Interface variants of an antibody Fv against the Pescadillo BRCT domain

The starting design is an antibody Fv that sits across several loops and neighbouring strand residues of the BRCT domain of the Pescadillo homolog from Leishmania major. All structures and binding outcomes here are computed, and none has been checked by experiment.

Target sequence: KVRELFRGLTFFISREVPAKHFALVINACGGRVATDYVPSNITHVVVDRPALPPGMKKHDQLEYVQPQYIFDCLNARLVLPVTGYRI

Starting design: VH: QVQLVQSGAEVKKPGSSVKVSCKASGYTFTDRSISWVRQAPGQGLEYLGIIEPDDGDTNYNEKFKGRVTITADKSTSTAYMELSSLRSEDTAVYYCARRGDGGDPVFNPLGVWGQGTMVTVSS VL: DVVMTQSPLSLPVTLGQPASISCRSSQSIDDSNYPPFLYWFQQRPGQSPRRLIYKISNLDSGVPDRFSGSGSGTDFTLKISRVEAEDVGVYYCMQKRGFTFTFGQGTKLEIK

Here is the predicted structure of the unmutated complex.
Amino acid sequence: KVRELFRGLTFFISREVPAKHFALVINACGGRVATDYVPSNITHVVVDRPALPPGMKKHDQLEYVQPQYIFDCLNARLVLPVTGYRI
Amino acid sequence: QVQLVQSGAEVKKPGSSVKVSCKASGYTFTDRSISWVRQAPGQGLEYLGIIEPDDGDTNYNEKFKGRVTITADKSTSTAYMELSSLRSEDTAVYYCARRGDGGDPVFNPLGVWGQGTMVTVSS
Amino acid sequence: DVVMTQSPLSLPVTLGQPASISCRSSQSIDDSNYPPFLYWFQQRPGQSPRRLIYKISNLDSGVPDRFSGSGSGTDFTLKISRVEAEDVGVYYCMQKRGFTFTFGQGTKLEIK
Repeated sequence: KVRELFRGLTFFISREVPAKHFALVINACGGRVATDYVPSNITHVVVDRPALPPGMKKHDQLEYVQPQYIFDCLNARLVLPVTGYRI
Repeated sequence: QVQLVQSGAEVKKPGSSVKVSCKASGYTFTDRSISWVRQAPGQGLEYLGIIEPDDGDTNYNEKFKGRVTITADKSTSTAYMELSSLRSEDTAVYYCARRGDGGDPVFNPLGVWGQGTMVTVSS
Repeated sequence: DVVMTQSPLSLPVTLGQPASISCRSSQSIDDSNYPPFLYWFQQRPGQSPRRLIYKISNLDSGVPDRFSGSGSGTDFTLKISRVEAEDVGVYYCMQKRGFTFTFGQGTKLEIK
């Protein structure tokens, strides 16, 4: 079921990513979108850059993925492995 | 082959401190966080905290914040847990653990465990 | 704070028979603020804990398929379809919330 695809997942969308479209998809698929970068409250960070933005500390317990990950998961109707989407 | 090898058993007096080591091998030490968990005799498992070895960043269980200090030495691929102001209730086996290989990091905690270190606190 | 409650605490089982262990969370793990991070661990006598199941129902590598996990909301179950002698030990459920791990009190499985 696509409306439960991202249930339990919380995404933080980096400022350079067009948040409106991605937030719509995430919410429609049962996921949450965080407004602040609080690593203990999120599972995935969406970044459209070769490296993390200045001031964003990386945590090895979170997934840092390209924006395409979200649409590819939707198209596959499956939470895909993050390999190949990591920044 | 991934291994976490811990230091030997210790006997400590109340009010003192203990520092347990956890030497990692078989992977790039700075790529994975190390967690610490303890188990009092006949009791269940209790989480202490976690360290990211690449920059030394830590997160502690609030119950132990102020008494536990977790550190890492990149040059020796070794994590340490120090517990201060020891009490008899701190008698336990202390384990280090790393997230497992495969799958997403978000879903794969505590997959590889050290052998445990018995710490006995007695007067 | 979340409390994880297991039942039974002691589980004597005849070899070859099924076993079932319950884990109940004081707060739903399906809550939109808390991902479904529920895990099962096995601790054989004298050994370190070993993770059996991650994310409610996924078997770790090398875990026999006689083990299975299920559940949702506040109620979760570990099942062993046919208990073998090597399954003796204590079983723990665990919930991960952010960087915090909360374990159940354990269920001791014994052969009777």

Numbering is sequential along each chain; binder residues are marked heavy or light, and all others belong to the target. Heavy Glu52, heavy Asp55 and heavy Asp57 in CDR-H2 form salt bridges with Lys57, while heavy Ser33 hydrogen-bonds to Asp60. CDR-H3 lies over Leu9, Thr43, Glu63 and Val82. CDR-L1 meets Gly8, Arg32 and Thr43, and light Phe99 rests against Pro39, His59, Gln61 and Leu62.

1. With light Phe101→Leu, the variant is predicted to bind much like the starting design. Neither side chain at this CDR-L3 position makes lasting contact with the target, which probably explains the tolerance. The edit is not kept.

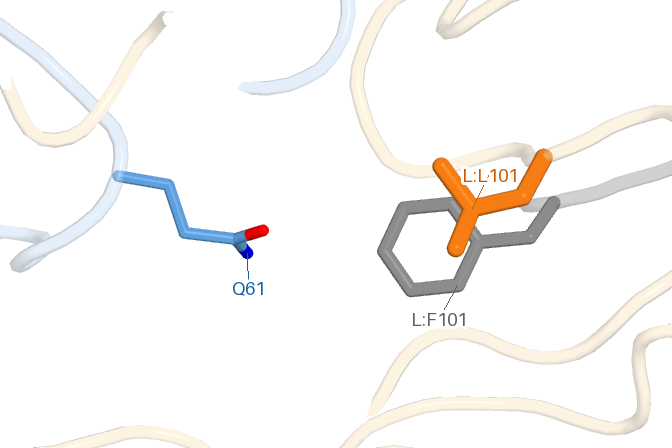
Light Phe101→Leu near target Gln61, with the old side chain gray, the new one orange and target residues blue. Dashes in these pictures mark polar contacts in a single prediction; some don't hold up in repeat predictions, and the text doesn't count them.

2. Heavy Asp54→Ser + heavy Val106→Pro merits attention because it impairs predicted binding. Heavy Asp54 has no stable contact, whereas heavy Val106 lies against Thr43 and Glu63. Proline may distort CDR-H3 there, but the variant cannot be placed reliably and the edits are not separated. Both are dropped.

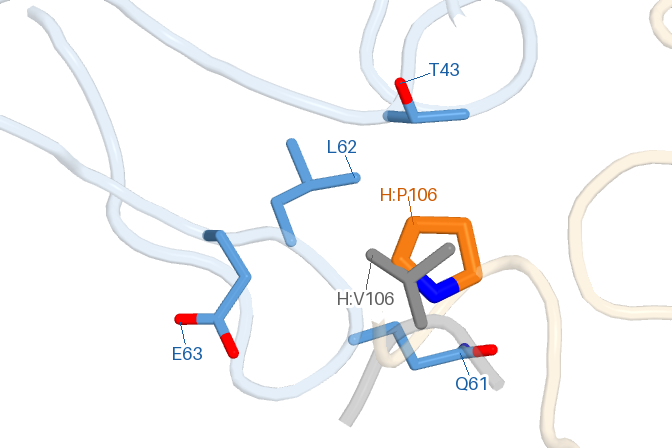
Heavy Val106→Pro with target Thr43, Gln61, Leu62 and Glu63.

3. The model indicates that heavy Glu52→Gly + heavy Arg99→Trp + light Asn33→Asp greatly weakens the interface. Glycine removes the carboxylate that engages Lys57 and His59, tryptophan replaces a positive charge near Asp60, and the light edit alters a marginal contact with Arg32. No dependable pose emerges to distinguish these effects, and the starting design stands.

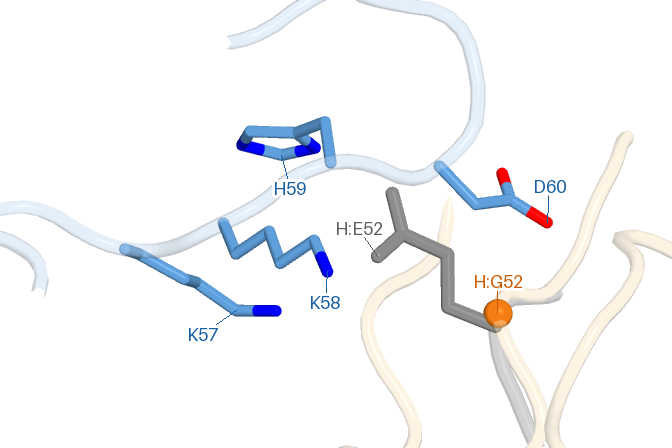
Heavy Glu52→Gly, laid onto the earlier design's pose, with target Lys57, Lys58, His59 and Asp60.

4. It seems that heavy Pro105→Lys is highly favorable to predicted binding. Proline only rests on Glu63; lysine also reaches Asp60, hydrogen-bonds to the Leu62 backbone and bonds through its own backbone to Glu63. Heavy Glu52 gains packing and a hydrogen bond with the Asp60 backbone. In this background, the added polar contacts plausibly outweigh the like charge of nearby Arg86. The edit is carried forward.

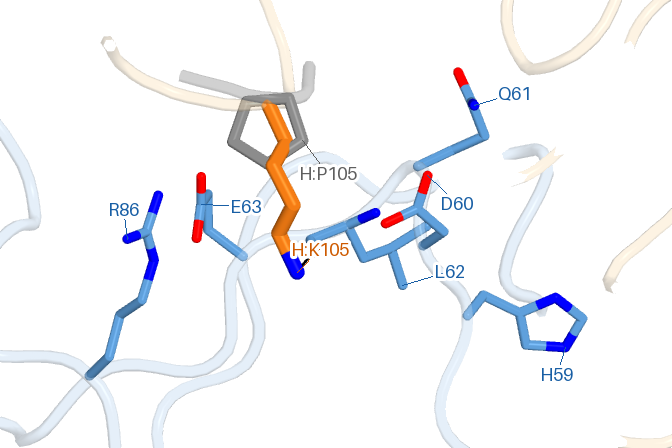
Heavy Pro105→Lys with target Asp60, Leu62, Glu63 and Arg86.

5. With heavy Arg32→Tyr + light Asp30→Ala, the variant is predicted to bind more tightly than the best design so far. Heavy position 32 grazes Asp60 before and after, and the light edit gives up a faint contact with Arg7. Heavy Ser33 loses its side-chain bond to Asp60, and heavy Asp55 its salt bridge. The contacts do not explain the gain, but both edits are kept.

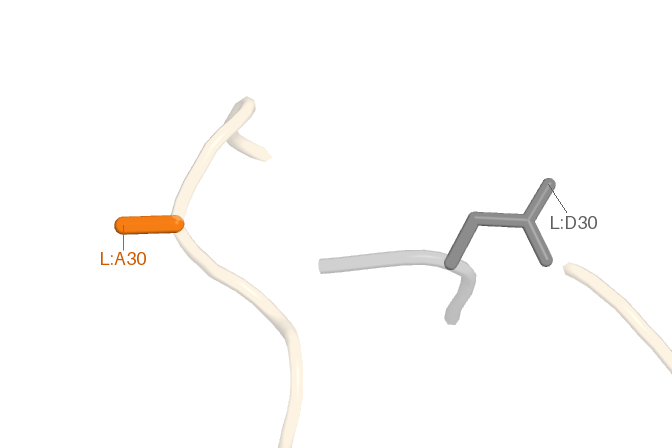
Light Asp30→Ala, with the old binder laid onto the new pose and no target residue close enough to draw.

6. Heavy Val106→Glu is of interest because it severely impairs predicted binding. Valine fits against Thr43, Leu62 and Glu63, whereas glutamate only skims the surface. The pose moves, and light Phe99 leaves Leu62. A negative charge probably suits this snug site beside Glu63 poorly, and valine stays.

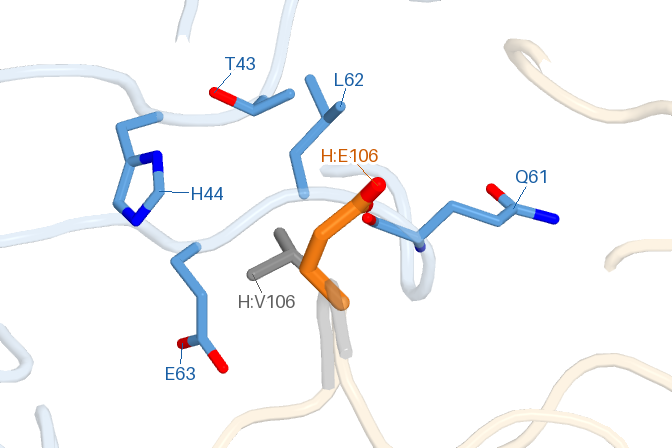
Heavy Val106→Glu with target Thr43, Gln61, Leu62 and Glu63.

7. According to the model, light Tyr34→Val leaves the interface about as strong as before. Tyrosine brushes Arg7 and Gly8, and valine only Arg7, so the ring appears to contribute little. The edit is not adopted here.

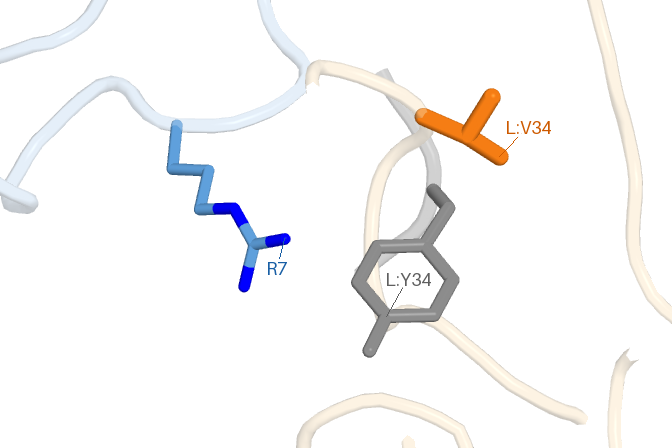
Light Tyr34→Val beside target Arg7.

8. Placed in the best design so far, heavy Asp104→Ile + light Ala30→Glu + light Pro36→Ser appears unfavorable to predicted binding. Isoleucine avoids the like charge of Glu63 but trades packing on Pro81 and Val82, and a hydrogen bond to the Val82 backbone, for contact with Val79. Light Glu30 gains a salt bridge with Arg7, while light Ser36 makes no lasting contact. Losses along CDR-H3, including the bond from heavy Gly103 to Arg86, may outweigh the gains. None of the edits is kept.

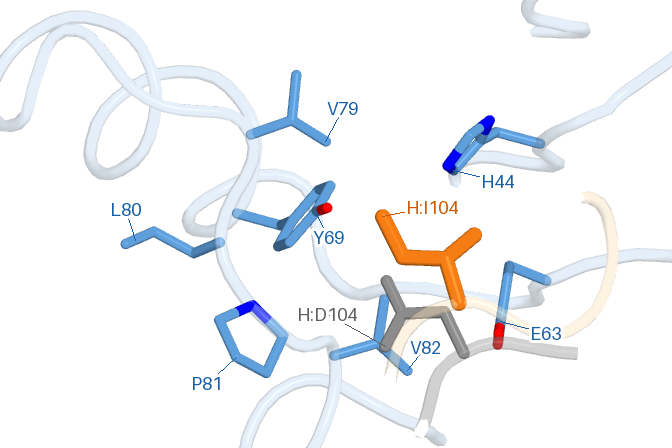
Heavy Asp104→Ile with target Glu63, Val79, Pro81 and Val82.

9. With heavy Glu52→Trp, the variant is expected to bind far more loosely. Glutamate lies against His59 and Asp60 and hydrogen-bonds to the Asp60 backbone. Tryptophan finds no stable partner, the pose shifts, and heavy Lys105 loses its bond to Leu62. The indole is probably a poor fit for this polar loop, and glutamate is retained.

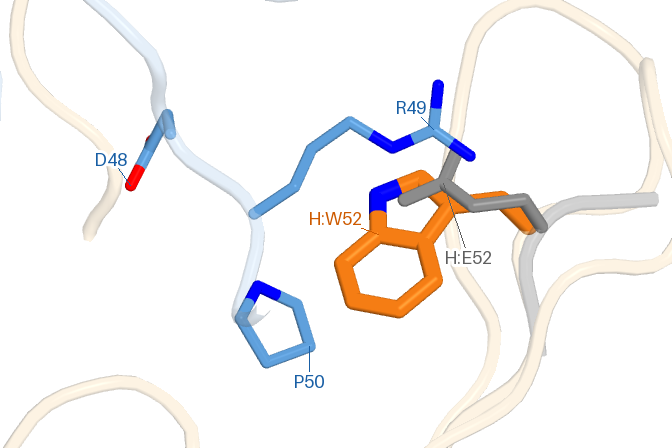
Heavy Glu52→Trp, with the old binder laid onto the new pose, near target Asp48, Arg49 and Pro50.

10. Heavy Ser33→Lys + light Phe99→Gln deserves a look because it sharply impairs predicted binding. Heavy Ser33 holds Asp60 through its backbone, and light Phe99 covers Pro39, Ser40, His59, Gln61 and Leu62. Crowding by lysine or loss of the aromatic face could be responsible, but no reliable pose is available. Both edits are discarded.

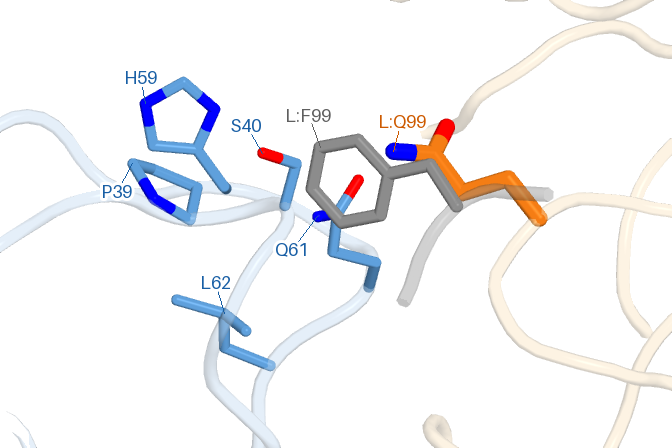
Light Phe99→Gln with target Pro39, Ser40, His59, Gln61 and Leu62.

11. The model suggests that heavy Ser33→Met + heavy Arg99→Phe + heavy Asp104→Asn greatly weakens the interface. Phenylalanine cannot keep the salt bridge from heavy Arg99 to Asp60, methionine adds bulk beside the same aspartate, and asparagine alters the partner of Val82. Disruption around Asp60 is plausible, although the variant's placement is uncertain. The best design so far is unchanged.

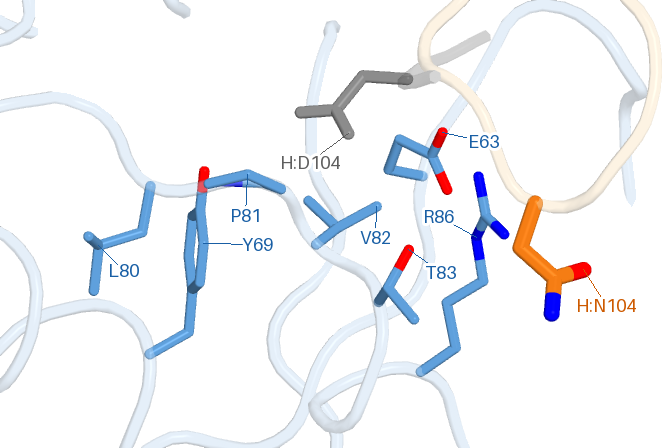
Heavy Asp104→Asn, laid onto the earlier design's pose, with target Glu63, Pro81, Val82 and Arg86.

12. It seems that heavy Tyr32→Ser + light Tyr34→Val + light Pro36→Ser is favorable to predicted binding. The new residues touch little: heavy Ser32 grazes Asp60, light Val34 grazes Ser40 and Asn41, and light Ser36 has no lasting contact. Elsewhere, heavy Asp55 and heavy Asp57 regain salt bridges with Lys57 and light Pro35 meets Asn41, although heavy Lys105 loses its bond to Leu62. The benefit may come indirectly from resettled loops, and the edits are carried forward together.

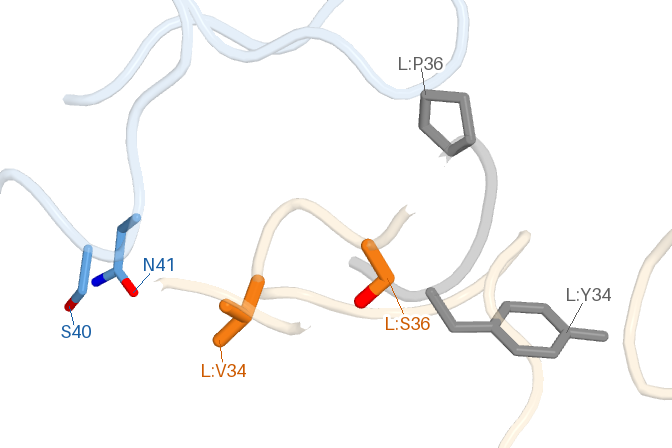
Light Tyr34→Val + light Pro36→Ser, with the old binder laid onto the new pose, near target Ser40 and Asn41.

13. With heavy Lys105→Pro, the variant is predicted to bind about as well as the best design so far. Proline still rests on Glu63 but lacks the backbone bond, and heavy Arg99 loses its salt bridge. In exchange, the like charge near Lys58 and Arg86 disappears, and light Asn33 bonds to Arg32. The advantage of lysine in variant 4 thus appears to depend on its surroundings. Lysine remains.

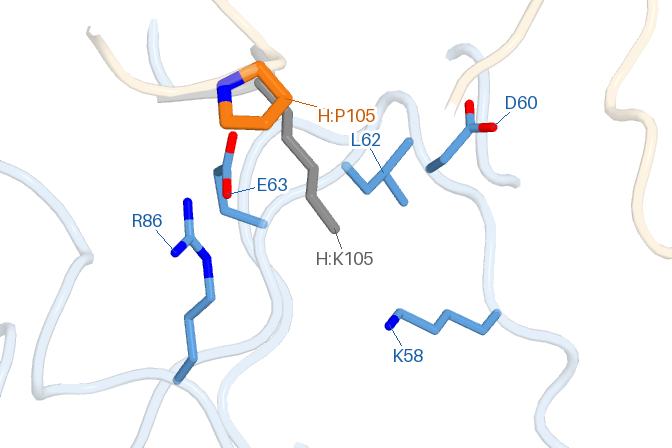
Heavy Lys105→Pro with target Lys58, Glu63 and Arg86.

14. Heavy Phe107→Leu + light Phe99→Ile is notable because it strongly impairs predicted binding. Leucine scarcely reaches Leu9, on which the original ring rests, and isoleucine keeps only Gln61 from a broad patch. Heavy Asp104 also leaves Val82. Smaller aliphatic groups probably cannot span these surfaces, though each edit's share is unknown. Both phenylalanines stay.

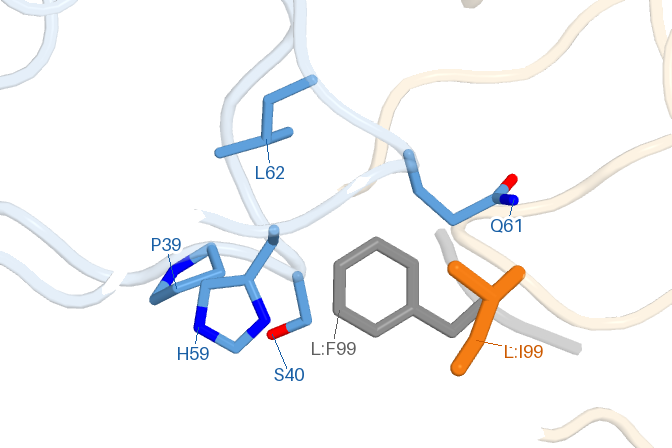
Light Phe99→Ile with target Pro39, Ser40, His59, Gln61 and Leu62.

15. In the model, heavy Asp104→Asn + light Val34→Tyr + light Pro35→Asn weakens the interface severely. Heavy Asn104 bonds to His44 instead of engaging Pro81 and Val82, and light Tyr34 only brushes Arg32. Light Asn35 bonds to Thr10 and the Asn41 backbone but lacks proline's packing on Asn41 and Ile42. The new hydrogen bonds apparently do not repay the lost fit, and the variant is set aside.

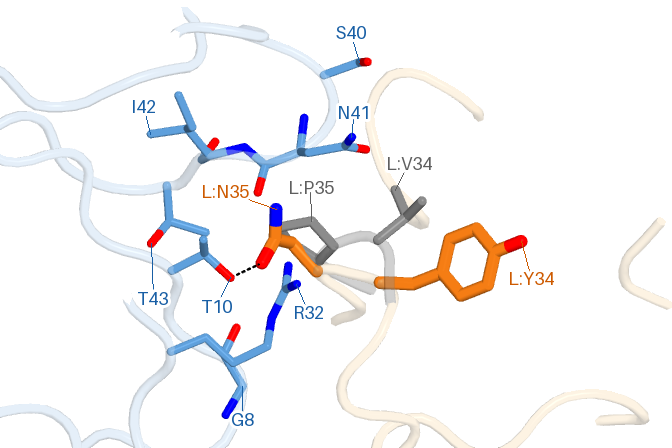
Light Pro35→Asn + light Val34→Tyr with target Thr10, Arg32, Asn41, Ile42 and Thr43.

16. Placed in the best design so far, heavy Ser32→Pro + heavy Ser33→Gly + light Phe37→Val seems highly unfavorable to predicted binding. Proline still grazes Asp60, and glycine keeps the backbone bond to it but has no hydroxyl to offer. Valine loses the ring's contacts with Leu9 and Thr43, and heavy Asp104 slips from Val82. Any of these changes may contribute, and none is kept.

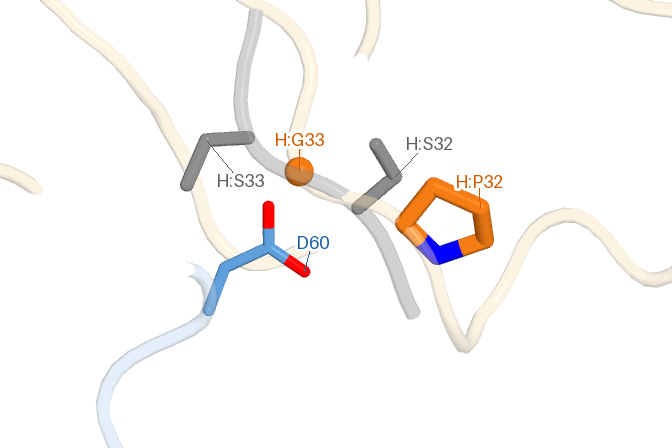
Heavy Ser33→Gly + heavy Ser32→Pro beside target Asp60.

The best design overall is variant 12, which is predicted to bind far better than the start, with a confidently modelled interface. Its net edits are heavy Arg32→Ser + heavy Pro105→Lys + light Asp30→Ala + light Tyr34→Val + light Pro36→Ser.

Final design: VH: QVQLVQSGAEVKKPGSSVKVSCKASGYTFTDSSISWVRQAPGQGLEYLGIIEPDDGDTNYNEKFKGRVTITADKSTSTAYMELSSLRSEDTAVYYCARRGDGGDKVFNPLGVWGQGTMVTVSS VL: DVVMTQSPLSLPVTLGQPASISCRSSQSIADSNVPSFLYWFQQRPGQSPRRLIYKISNLDSGVPDRFSGSGSGTDFTLKISRVEAEDVGVYYCMQKRGFTFTFGQGTKLEIK

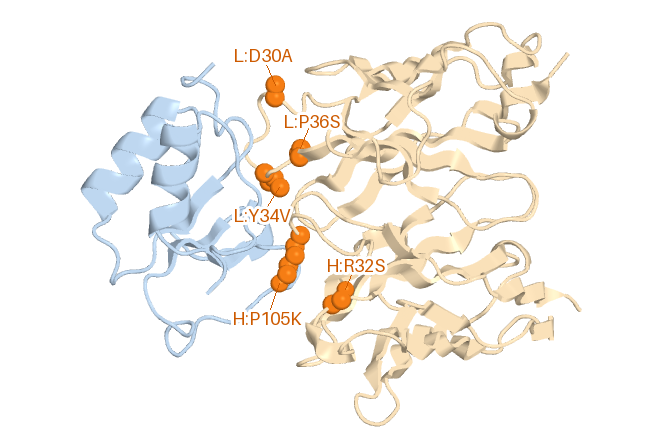
The final complex, with the target pale blue, the binder pale orange and the side chains that differ from the start as orange spheres.

The predictions favor polar partners for the target loop from Lys57 to Asp60: aspartates at heavy 55 and 57 facing Lys57, and heavy Ser33, heavy Glu52 and heavy Arg99 around Asp60. Beside these they favor nonpolar packing, with compact heavy Val106 and light Pro35 against Thr43, the rings of heavy Phe107 and light Phe37 on Leu9, and light Phe99 spanning the patch between Pro39 and Leu62. Heavy Asp104 is preferred near Val82 despite neighbouring Glu63, while lysine at heavy 105 helps in one background and is dispensable in another.

Single edits argue most clearly against a bulky aromatic at heavy 52 and a negative charge at heavy 106. Combined edits argue, less specifically, against shrinking the contacting rings or replacing the partners of Asp60. The predicted room for variation lies mainly at the rim, at heavy 32 and light 30, 34, 36 and 101.